Substitutions in a nanobody against a DUF3303 domain-containing protein

The target was a DUF3303 domain-containing protein from Oscillospiraceae.

Target sequence: MYEVRWPDKERWIFIFCDYPGEPDEFVVLLKAYRDMVHGKIRAISDSMQYKVDNDELGLIFQWDDCFGITVIVPKSTDLDKAYNTLKGLCENI

Starting nanobody, numbered sequentially rather than by an antibody scheme: QLQLVESGGGLVQAGGSMRLSCAASRNTFDDTVGWHRQAPGKQRELVAKIVLGFLSYADSVKGRFTISRDNTKNTVYLQMNSLKVEDTAVYYCAAGEGVNRYDYWGQGTQVTVSS

Here is the predicted structure of the unmutated complex.
Amino acid sequence: MYEVRWPDKERWIFIFCDYPGEPDEFVVLLKAYRDMVHGKIRAISDSMQYKVDNDELGLIFQWDDCFGITVIVPKSTDLDKAYNTLKGLCENI
Amino acid sequence: QLQLVESGGGLVQAGGSMRLSCAASRNTFDDTVGWHRQAPGKQRELVAKIVLGFLSYADSVKGRFTISRDNTKNTVYLQMNSLKVEDTAVYYCAAGEGVNRYDYWGQGTQVTVSS
């Protein structure tokens, strides 16, 4: 189960996962997003940041073993649209 | 379709090292790629897997085996160090779309560890 958390209304959105969370839950989420936008996953840094090509929202999906899943929303993208898209995605996984 | 071909197996003395290779017919960055092994009379078991930048290992091989990937060569490696007789098995390269689902399998390569 994935729970979207956006406490500060900033350009980063947290996604919480159930136990026992190996990084597999991040991979499942990222692949679900890839399929929704019909794109391909690519790494964009050495720091576990990923984008999906063909993504009109331009979201950056980030994994950290301490902080979990963070989604970074570019300045050009409506924050509420990004949040609602992630809520819908997580509810349908 | 995805084709997988293992190489690098053979006979090795206990305490020795060996590297297995798995050549893929396409890029497997989006796939889960795993090494499995099956010893005589035993069930096939996952040894190591890689998906994106994430690695996972069976407890029995942690600290001794290392999985790695070279995306420019579409190849996944298994470096096996400090080999034990108990590591004797046929080793299979496998891949799939799901994080624990393997739809494509190589033919396997025999690894025999002698004491």
């Amino acid at each position: 189960m994935y729970e979207v958390r956006w406490p500060d209304k900033e350009r980063w959105i947290f996604i919480f996962c159930d136990y026992p969370g190996e990084p597999d839950e991040f991979v499942v989420l990222l692949k679900a997003y890839r399929d929704m936008v019909h794109g391909k996953i690519r790494a964009i840094s050495d720091s576990m940041q990923y984008k999906v090509d063909n993504d009109e929202l331009g979201l950056i999906f980030q994994w950290d073993d301490c902080f979990g899943i963070t989604v970074i929303v570019p300045k050009s993208t409506d924050l509420d649209k990004a949040y609602n898209t992630l809520k819908g995605l997580c509810e349908n996984i | 379709q995805l084709q997988l071909v293992e190489s690098g197996g053979g006979l090795v003395q206990a305490g020795g090292s060996m590297r297995l290779s798995c050549a893929a017919s396409r890029n497997t960055f989006d796939d889960t790629v795993g090494w499995h092994r099956q010893a005589p009379g035993k069930q096939r078991e996952l040894v190591a897997k890689i998906v994106l930048g994430f690695l996972s290992y069976a407890d029995s091989v942690k600290g001794r085996f290392t999985i790695s990937r070279d995306n420019t060569k579409n190849t996944v490696y298994l470096q096996m160090n400090s080999l034990k007789v108990e590591d004797t098995a046929v080793y299979y390269c496998a891949a799939g779309e799901g994080v624990n689902r393997y739809d494509y399998w190589g033919q396997g390569t025999q690894v025999t560890v002698s004491s």

All structures and outcomes here came from computational prediction, and none was measured in an assay.

1. Changing the binder's valine 99 to histidine, in CDR3, was predicted to weaken binding relative to the starting design, which served as the reference. Val99 had rested against Asp24, Val27 and Val28 on a target helix, whereas histidine touched only Asp24. The polar imidazole ring was probably a poorer partner for the target's valines than a small, branched hydrocarbon, and the substitution was dropped.

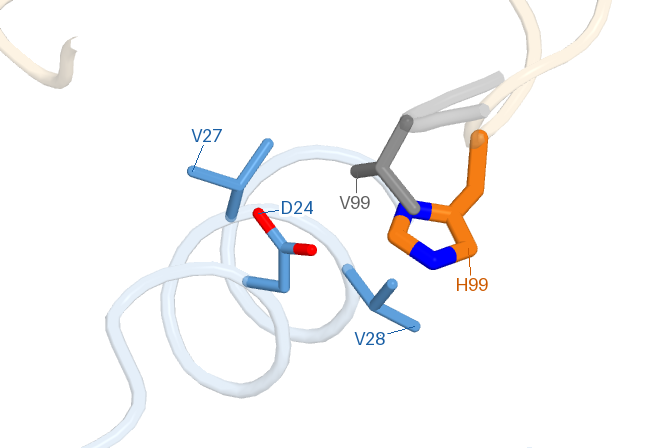
Valine 99 to histidine is shown beside target Asp24, Val27 and Val28, with the old side chain gray, the new one orange and target residues blue. Dashes in these pictures mark polar contacts in a single prediction; the text counts only contacts that most of the models share.

2. The substitution of lysine 49 to arginine, in CDR2, was predicted to be severely damaging. Lys49 had formed a salt bridge with the target's Asp24. The candidate could not be placed reliably on the target, so arginine's contacts were unknown. Since both residues are positive, charge alone seemed insufficient, and the broad guanidinium group may not have fitted where lysine's amine did.

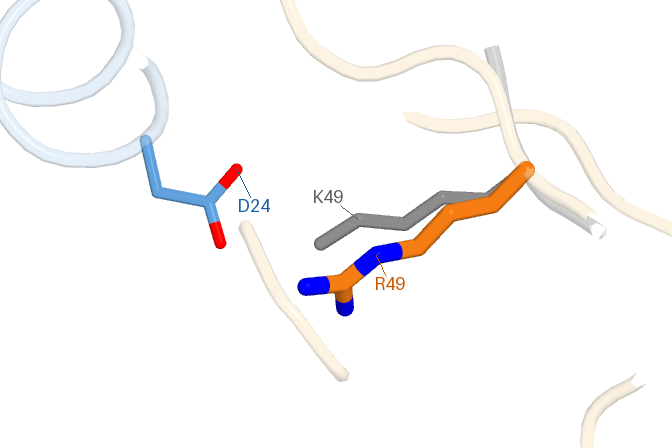
Lysine 49 to arginine is shown near target Asp24, with the candidate overlaid on the reference pose.

3. With phenylalanine 54 changed to serine, also in CDR2, the nanobody was predicted to bind far more weakly. The phenyl ring had lain among the target's Pro23, Phe26, Val27, Met48 and Trp63, a hydrophobic patch where helix, loop and strand met. No dependable complex emerged with serine. A short, polar side chain would presumably leave much of that patch uncovered, and Phe54 was kept.

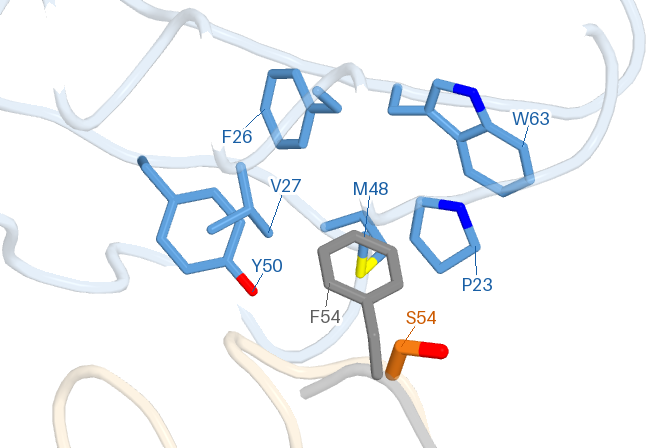
Phenylalanine 54 to serine is shown among target Pro23, Phe26, Val27, Met48, Tyr50 and Trp63.

4. Changing valine 99 to tyrosine was expected to reduce affinity. Tyrosine hydrogen-bonded to the target's Asp24 and packed against Asp24 and Val27, but lacked valine's contact with target Val28. The added bond apparently did not repay the change in fit, perhaps because an exposed carboxylate already has good partners in water. The reference stayed the same.

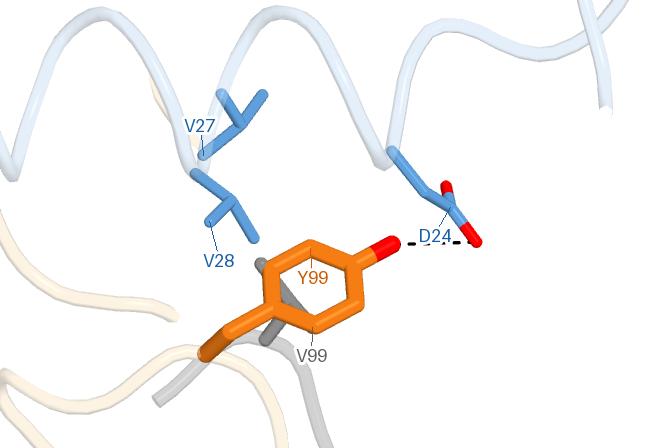
Valine 99 to tyrosine is shown against target Asp24, Val27 and Val28.

5. In CDR1, aspartate 30 to tyrosine was predicted to weaken binding greatly. Asp30 had made a salt bridge with the target's Arg34 and, through its own backbone, a hydrogen bond to target Lys31. The candidate's position on the target was too uncertain for its contacts to be read. A neutral tyrosine cannot form that salt bridge, and its bulk may have added to the cost, so it was not retained.

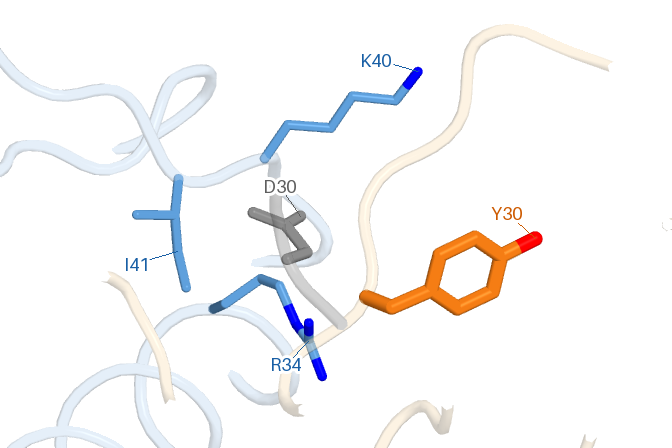
Aspartate 30 to tyrosine is shown near target Arg34, Lys40 and Ile41, with the candidate overlaid on the reference pose.

6. Changing glycine 53 to arginine, in CDR2, was predicted to strengthen binding. Glycine had offered only a backbone hydrogen bond to the target's Tyr50. Arginine preserved that bond, lay against target Ala43 and hydrogen-bonded to the backbone of Ser47 in a target loop. Its long stem and hydrogen-donating tip probably helped by engaging surface that glycine could not reach. This candidate became the reference, and Arg53 was carried forward.

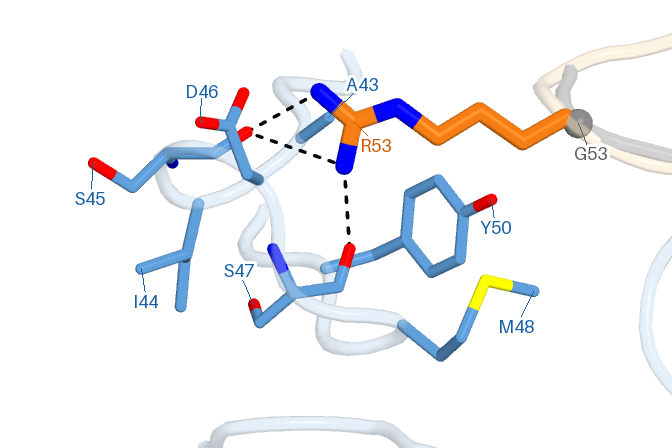
Glycine 53 to arginine is shown beside the target stretch from Ala43 to Met48, and Tyr50.

7. Against the new reference, phenylalanine 54 to isoleucine was expected to reduce affinity sharply. In this background Phe54 contacted the target's Pro23, Phe26, Val27, Tyr50 and Trp63, while the isoleucine candidate had no well-defined binding mode. Isoleucine is hydrophobic but branched and smaller, which suggested that this aromatic-rich patch needed a particular shape as well as a nonpolar surface.

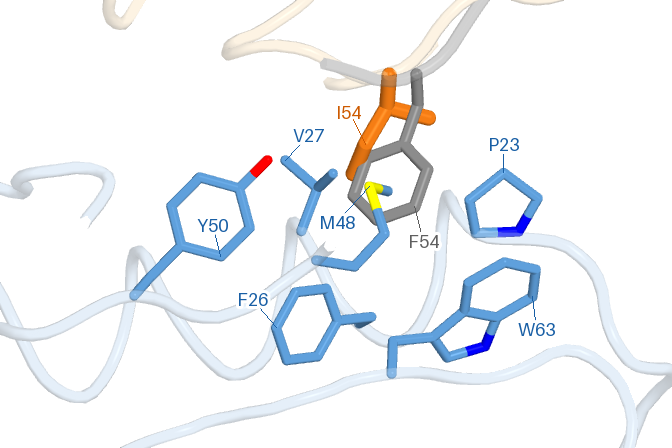
Phenylalanine 54 to isoleucine is shown among target Pro23, Phe26, Val27, Met48, Tyr50 and Trp63.

8. The CDR3 substitution of glutamate 97 to tryptophan was predicted to be damaging. The backbone hydrogen bond to the target's Lys31 survived, but the salt bridge with target Arg34 gave way to simple packing. Elsewhere, the binder's Asp30 gained hydrogen bonds to target Arg34 and Ile41, and its Thr32 bonded to Lys31, while its Arg53 and Phe54 lost their contacts with target Tyr50. The missing charge pair and the loosened CDR2 plausibly outweighed the gains, and Glu97 stayed.

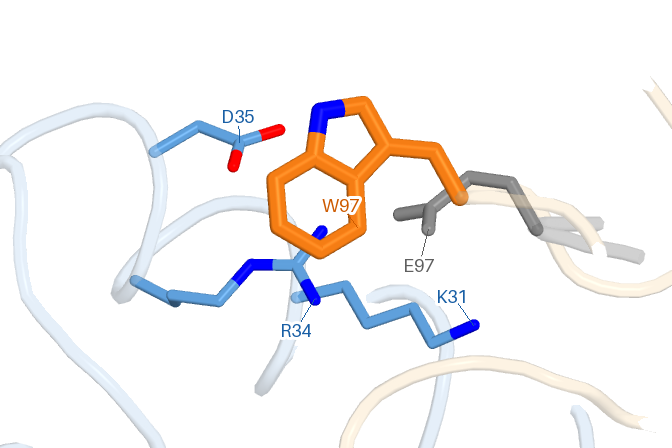
Glutamate 97 to tryptophan is shown with target Lys31, Arg34 and Asp35.

9. A candidate changing phenylalanine 54 to methionine was predicted to bind much more weakly. The ring's contacts, including those with the target's Phe26, Tyr50 and Trp63, could not be compared with methionine's because the modelled complex was unreliable. Methionine approaches phenylalanine in size, but its flexible chain lacks a flat face, which may have mattered among these aromatic neighbours.

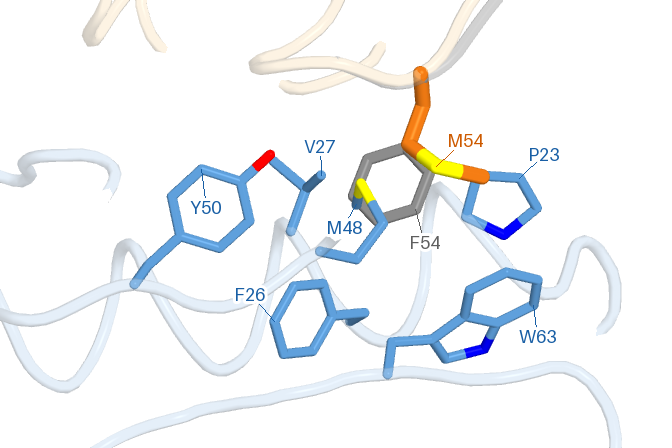
Phenylalanine 54 to methionine is shown among target Pro23, Phe26, Val27, Met48, Tyr50 and Trp63.

10. Changing phenylalanine 54 to tyrosine was predicted to be highly damaging. Tyrosine kept the ring that had covered the target's hydrophobic patch and added only a hydroxyl, yet no trustworthy placement resulted. One reasonable inference was that the ring's tip had no spare room, or that a hydroxyl there would be buried without a partner. Aromatic character alone did not suffice.

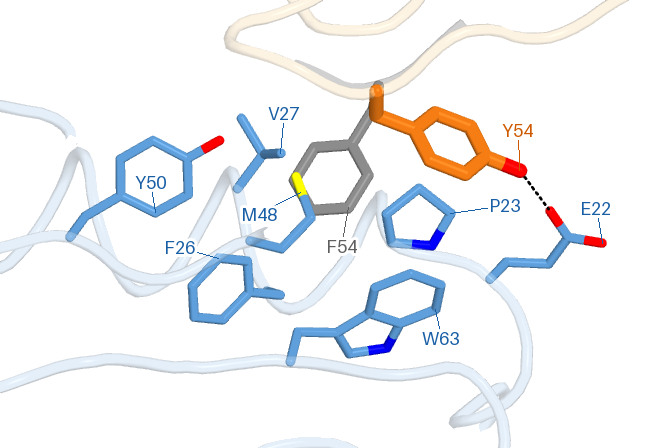
Phenylalanine 54 to tyrosine is shown among target Glu22, Pro23, Phe26, Val27, Met48, Tyr50 and Trp63.

11. Valine 99 to tyrosine, now in the Arg53 background, was again predicted to weaken binding. This time tyrosine matched valine's contacts with the target's Asp24, Val27 and Val28 and also hydrogen-bonded to Asp24. The binder's Phe29 gained contact with target Arg42, and its Asp30 gained hydrogen bonds to target Arg34 and Ile41, but its Glu97 lost the salt bridge with Arg34. The larger ring may have shifted CDR3 at that bridge's expense, and Val99 was kept.

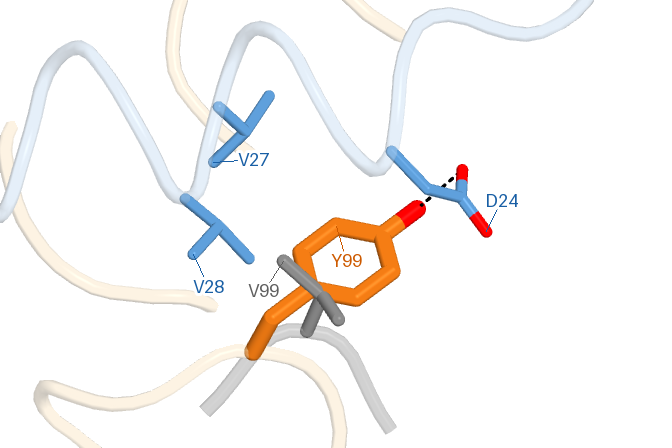
Valine 99 to tyrosine is shown beside target Asp24, Val27 and Val28.

12. The substitution of phenylalanine 54 to valine was expected to reduce affinity by a wide margin. Where Phe54 had spanned the target surface from the helix at Phe26 to the strand at Trp63, the prediction gave valine no secure position. This side chain was probably too short to cover that distance, in keeping with the result for isoleucine.

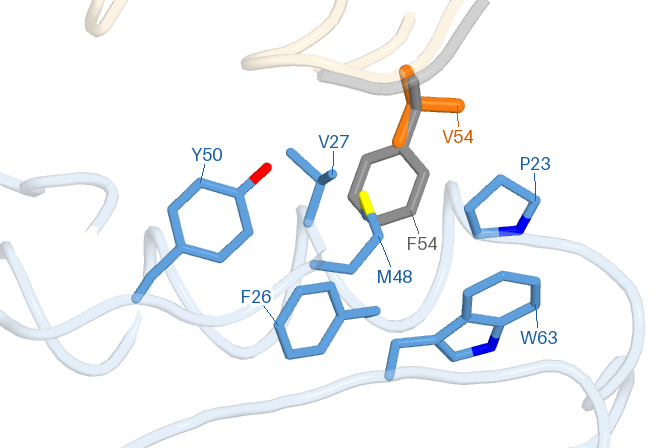
Phenylalanine 54 to valine is shown among target Pro23, Phe26, Val27, Met48, Tyr50 and Trp63.

13. Changing aspartate 30 to glutamate was expected to enhance affinity. In the reference, Asp30 made a backbone hydrogen bond to the target's Lys31, paired with Arg34 and touched Ile41. Glutamate retained all of these and added a hydrogen bond to the backbone of Ile41, on a target strand. The extra methylene probably let the carboxylate reach that strand while still pairing with the arginine. This candidate, carrying Glu30 and Arg53, became the reference.

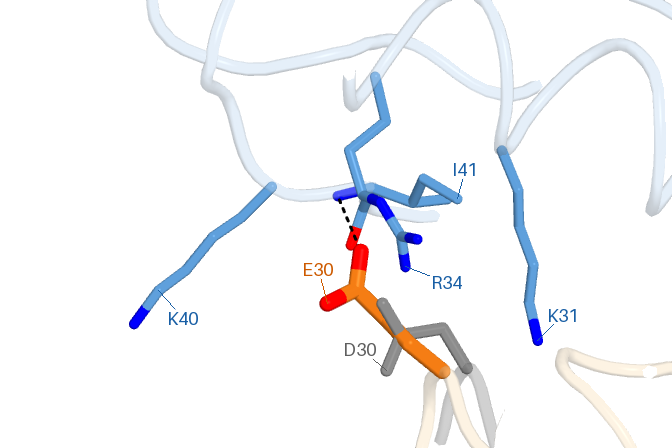
Aspartate 30 to glutamate is shown with target Lys31, Arg34, Lys40 and Ile41.

14. With glutamate 97 changed to tyrosine, the nanobody was predicted to bind more weakly. In the updated reference, Glu97 lay against the target's Lys31 and formed salt bridges with Lys31 and Arg34, although it also sat near the negatively charged target Asp35. Tyrosine kept only the backbone hydrogen bond to Lys31. Any relief from repulsion was apparently worth less than the lost attraction, so Glu97 remained.

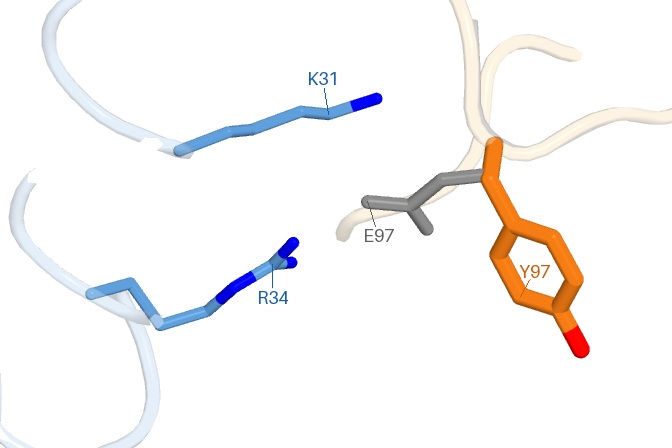
Glutamate 97 to tyrosine is shown with target Lys31 and Arg34.

15. Changing arginine 53 to valine was predicted to weaken binding severely. Valine touched the target's Met48, but the contact with Ala43 and the hydrogen bonds to Ser47 and Tyr50 disappeared. Even glycine had made the backbone bond to Tyr50, so branching close to the main chain may have disturbed CDR2 in addition to shortening its reach. Arg53 was retained.

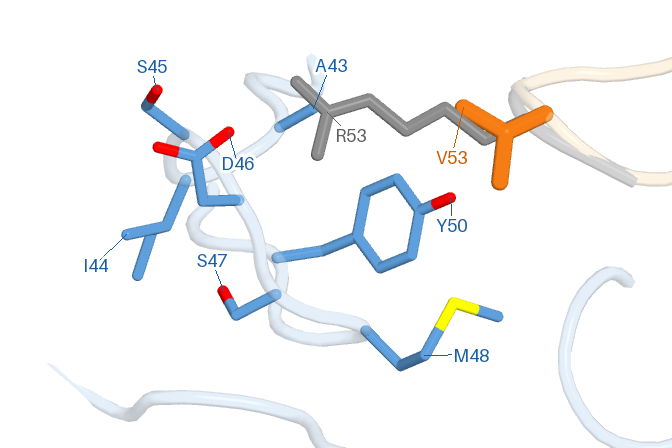
Arginine 53 to valine is shown beside the target stretch from Ala43 to Met48, and Tyr50.

16. The substitution of phenylalanine 54 to alanine was predicted to be very damaging. Only a methyl group remained of the side chain that had met the target's Pro23, Phe26, Val27, Tyr50 and Trp63, and the complex could not be modelled with any certainty. Glu30 and Arg53 together seemed unable to compensate for the missing ring.

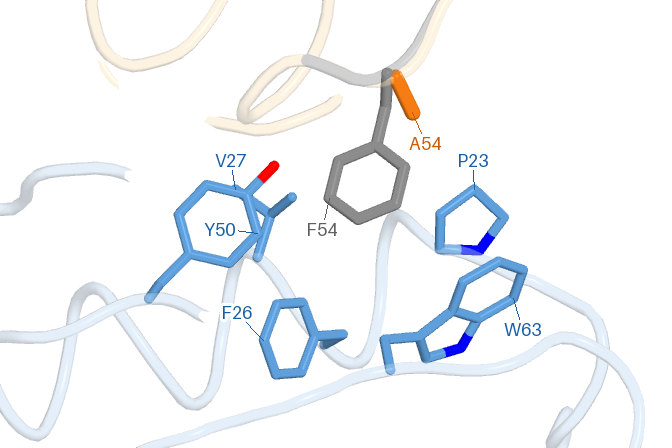
Phenylalanine 54 to alanine is shown among target Pro23, Phe26, Val27, Tyr50 and Trp63, with the candidate overlaid on the reference pose.

17. In CDR3, asparagine 100 to histidine was predicted to be tolerated, leaving binding about unchanged. Both side chains only grazed the target's Asp24, so this position probably had little to lose in the exchange. With no clear gain, the reference kept Asn100.

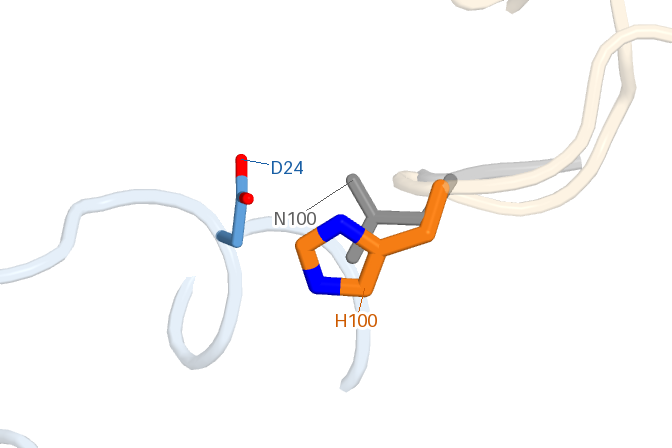
Asparagine 100 to histidine is shown near target Asp24.

The best design overall was candidate 13, which combined glycine 53 to arginine with aspartate 30 to glutamate. It was predicted to bind far more tightly than the starting nanobody, and its interface was modelled with confidence.

Final sequence: QLQLVESGGGLVQAGGSMRLSCAASRNTFEDTVGWHRQAPGKQRELVAKIVLRFLSYADSVKGRFTISRDNTKNTVYLQMNSLKVEDTAVYYCAAGEGVNRYDYWGQGTQVTVSS

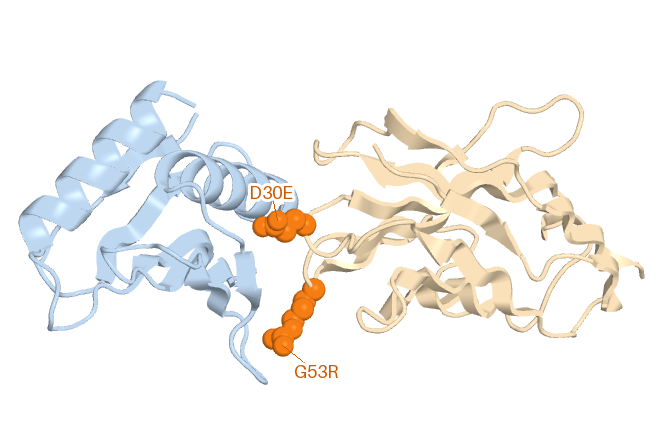
The whole final complex is shown with the target pale blue, the binder pale orange and the side chains that differ from the start, Glu30 and Arg53, as orange spheres.

For a binder to this target, the predictions favored a closely fitted hydrophobic contact supported by specific charged side chains. In CDR2, position 54 needed phenylalanine against the target's Pro23, Phe26, Val27, Tyr50 and Trp63. Position 49 favored lysine opposite target Asp24, and position 53 favored arginine, long enough to lie along target Ala43 and bond to the backbone of Ser47. The binder's Phe29, Val51 and Leu52 supplied further nonpolar contacts, although their importance was not tested.

In CDR1 and CDR3, the predictions favored acidic residues facing the target's Lys31 and Arg34: glutamate at 97, and glutamate over the shorter aspartate at 30. Position 99 did best with a compact valine against the target helix, while position 100 accepted either asparagine or histidine. The changes to avoid were aromatic residues in place of the acids, rings at 99, valine at 53, arginine at 49 and every tested replacement of Phe54, even one as similar as tyrosine.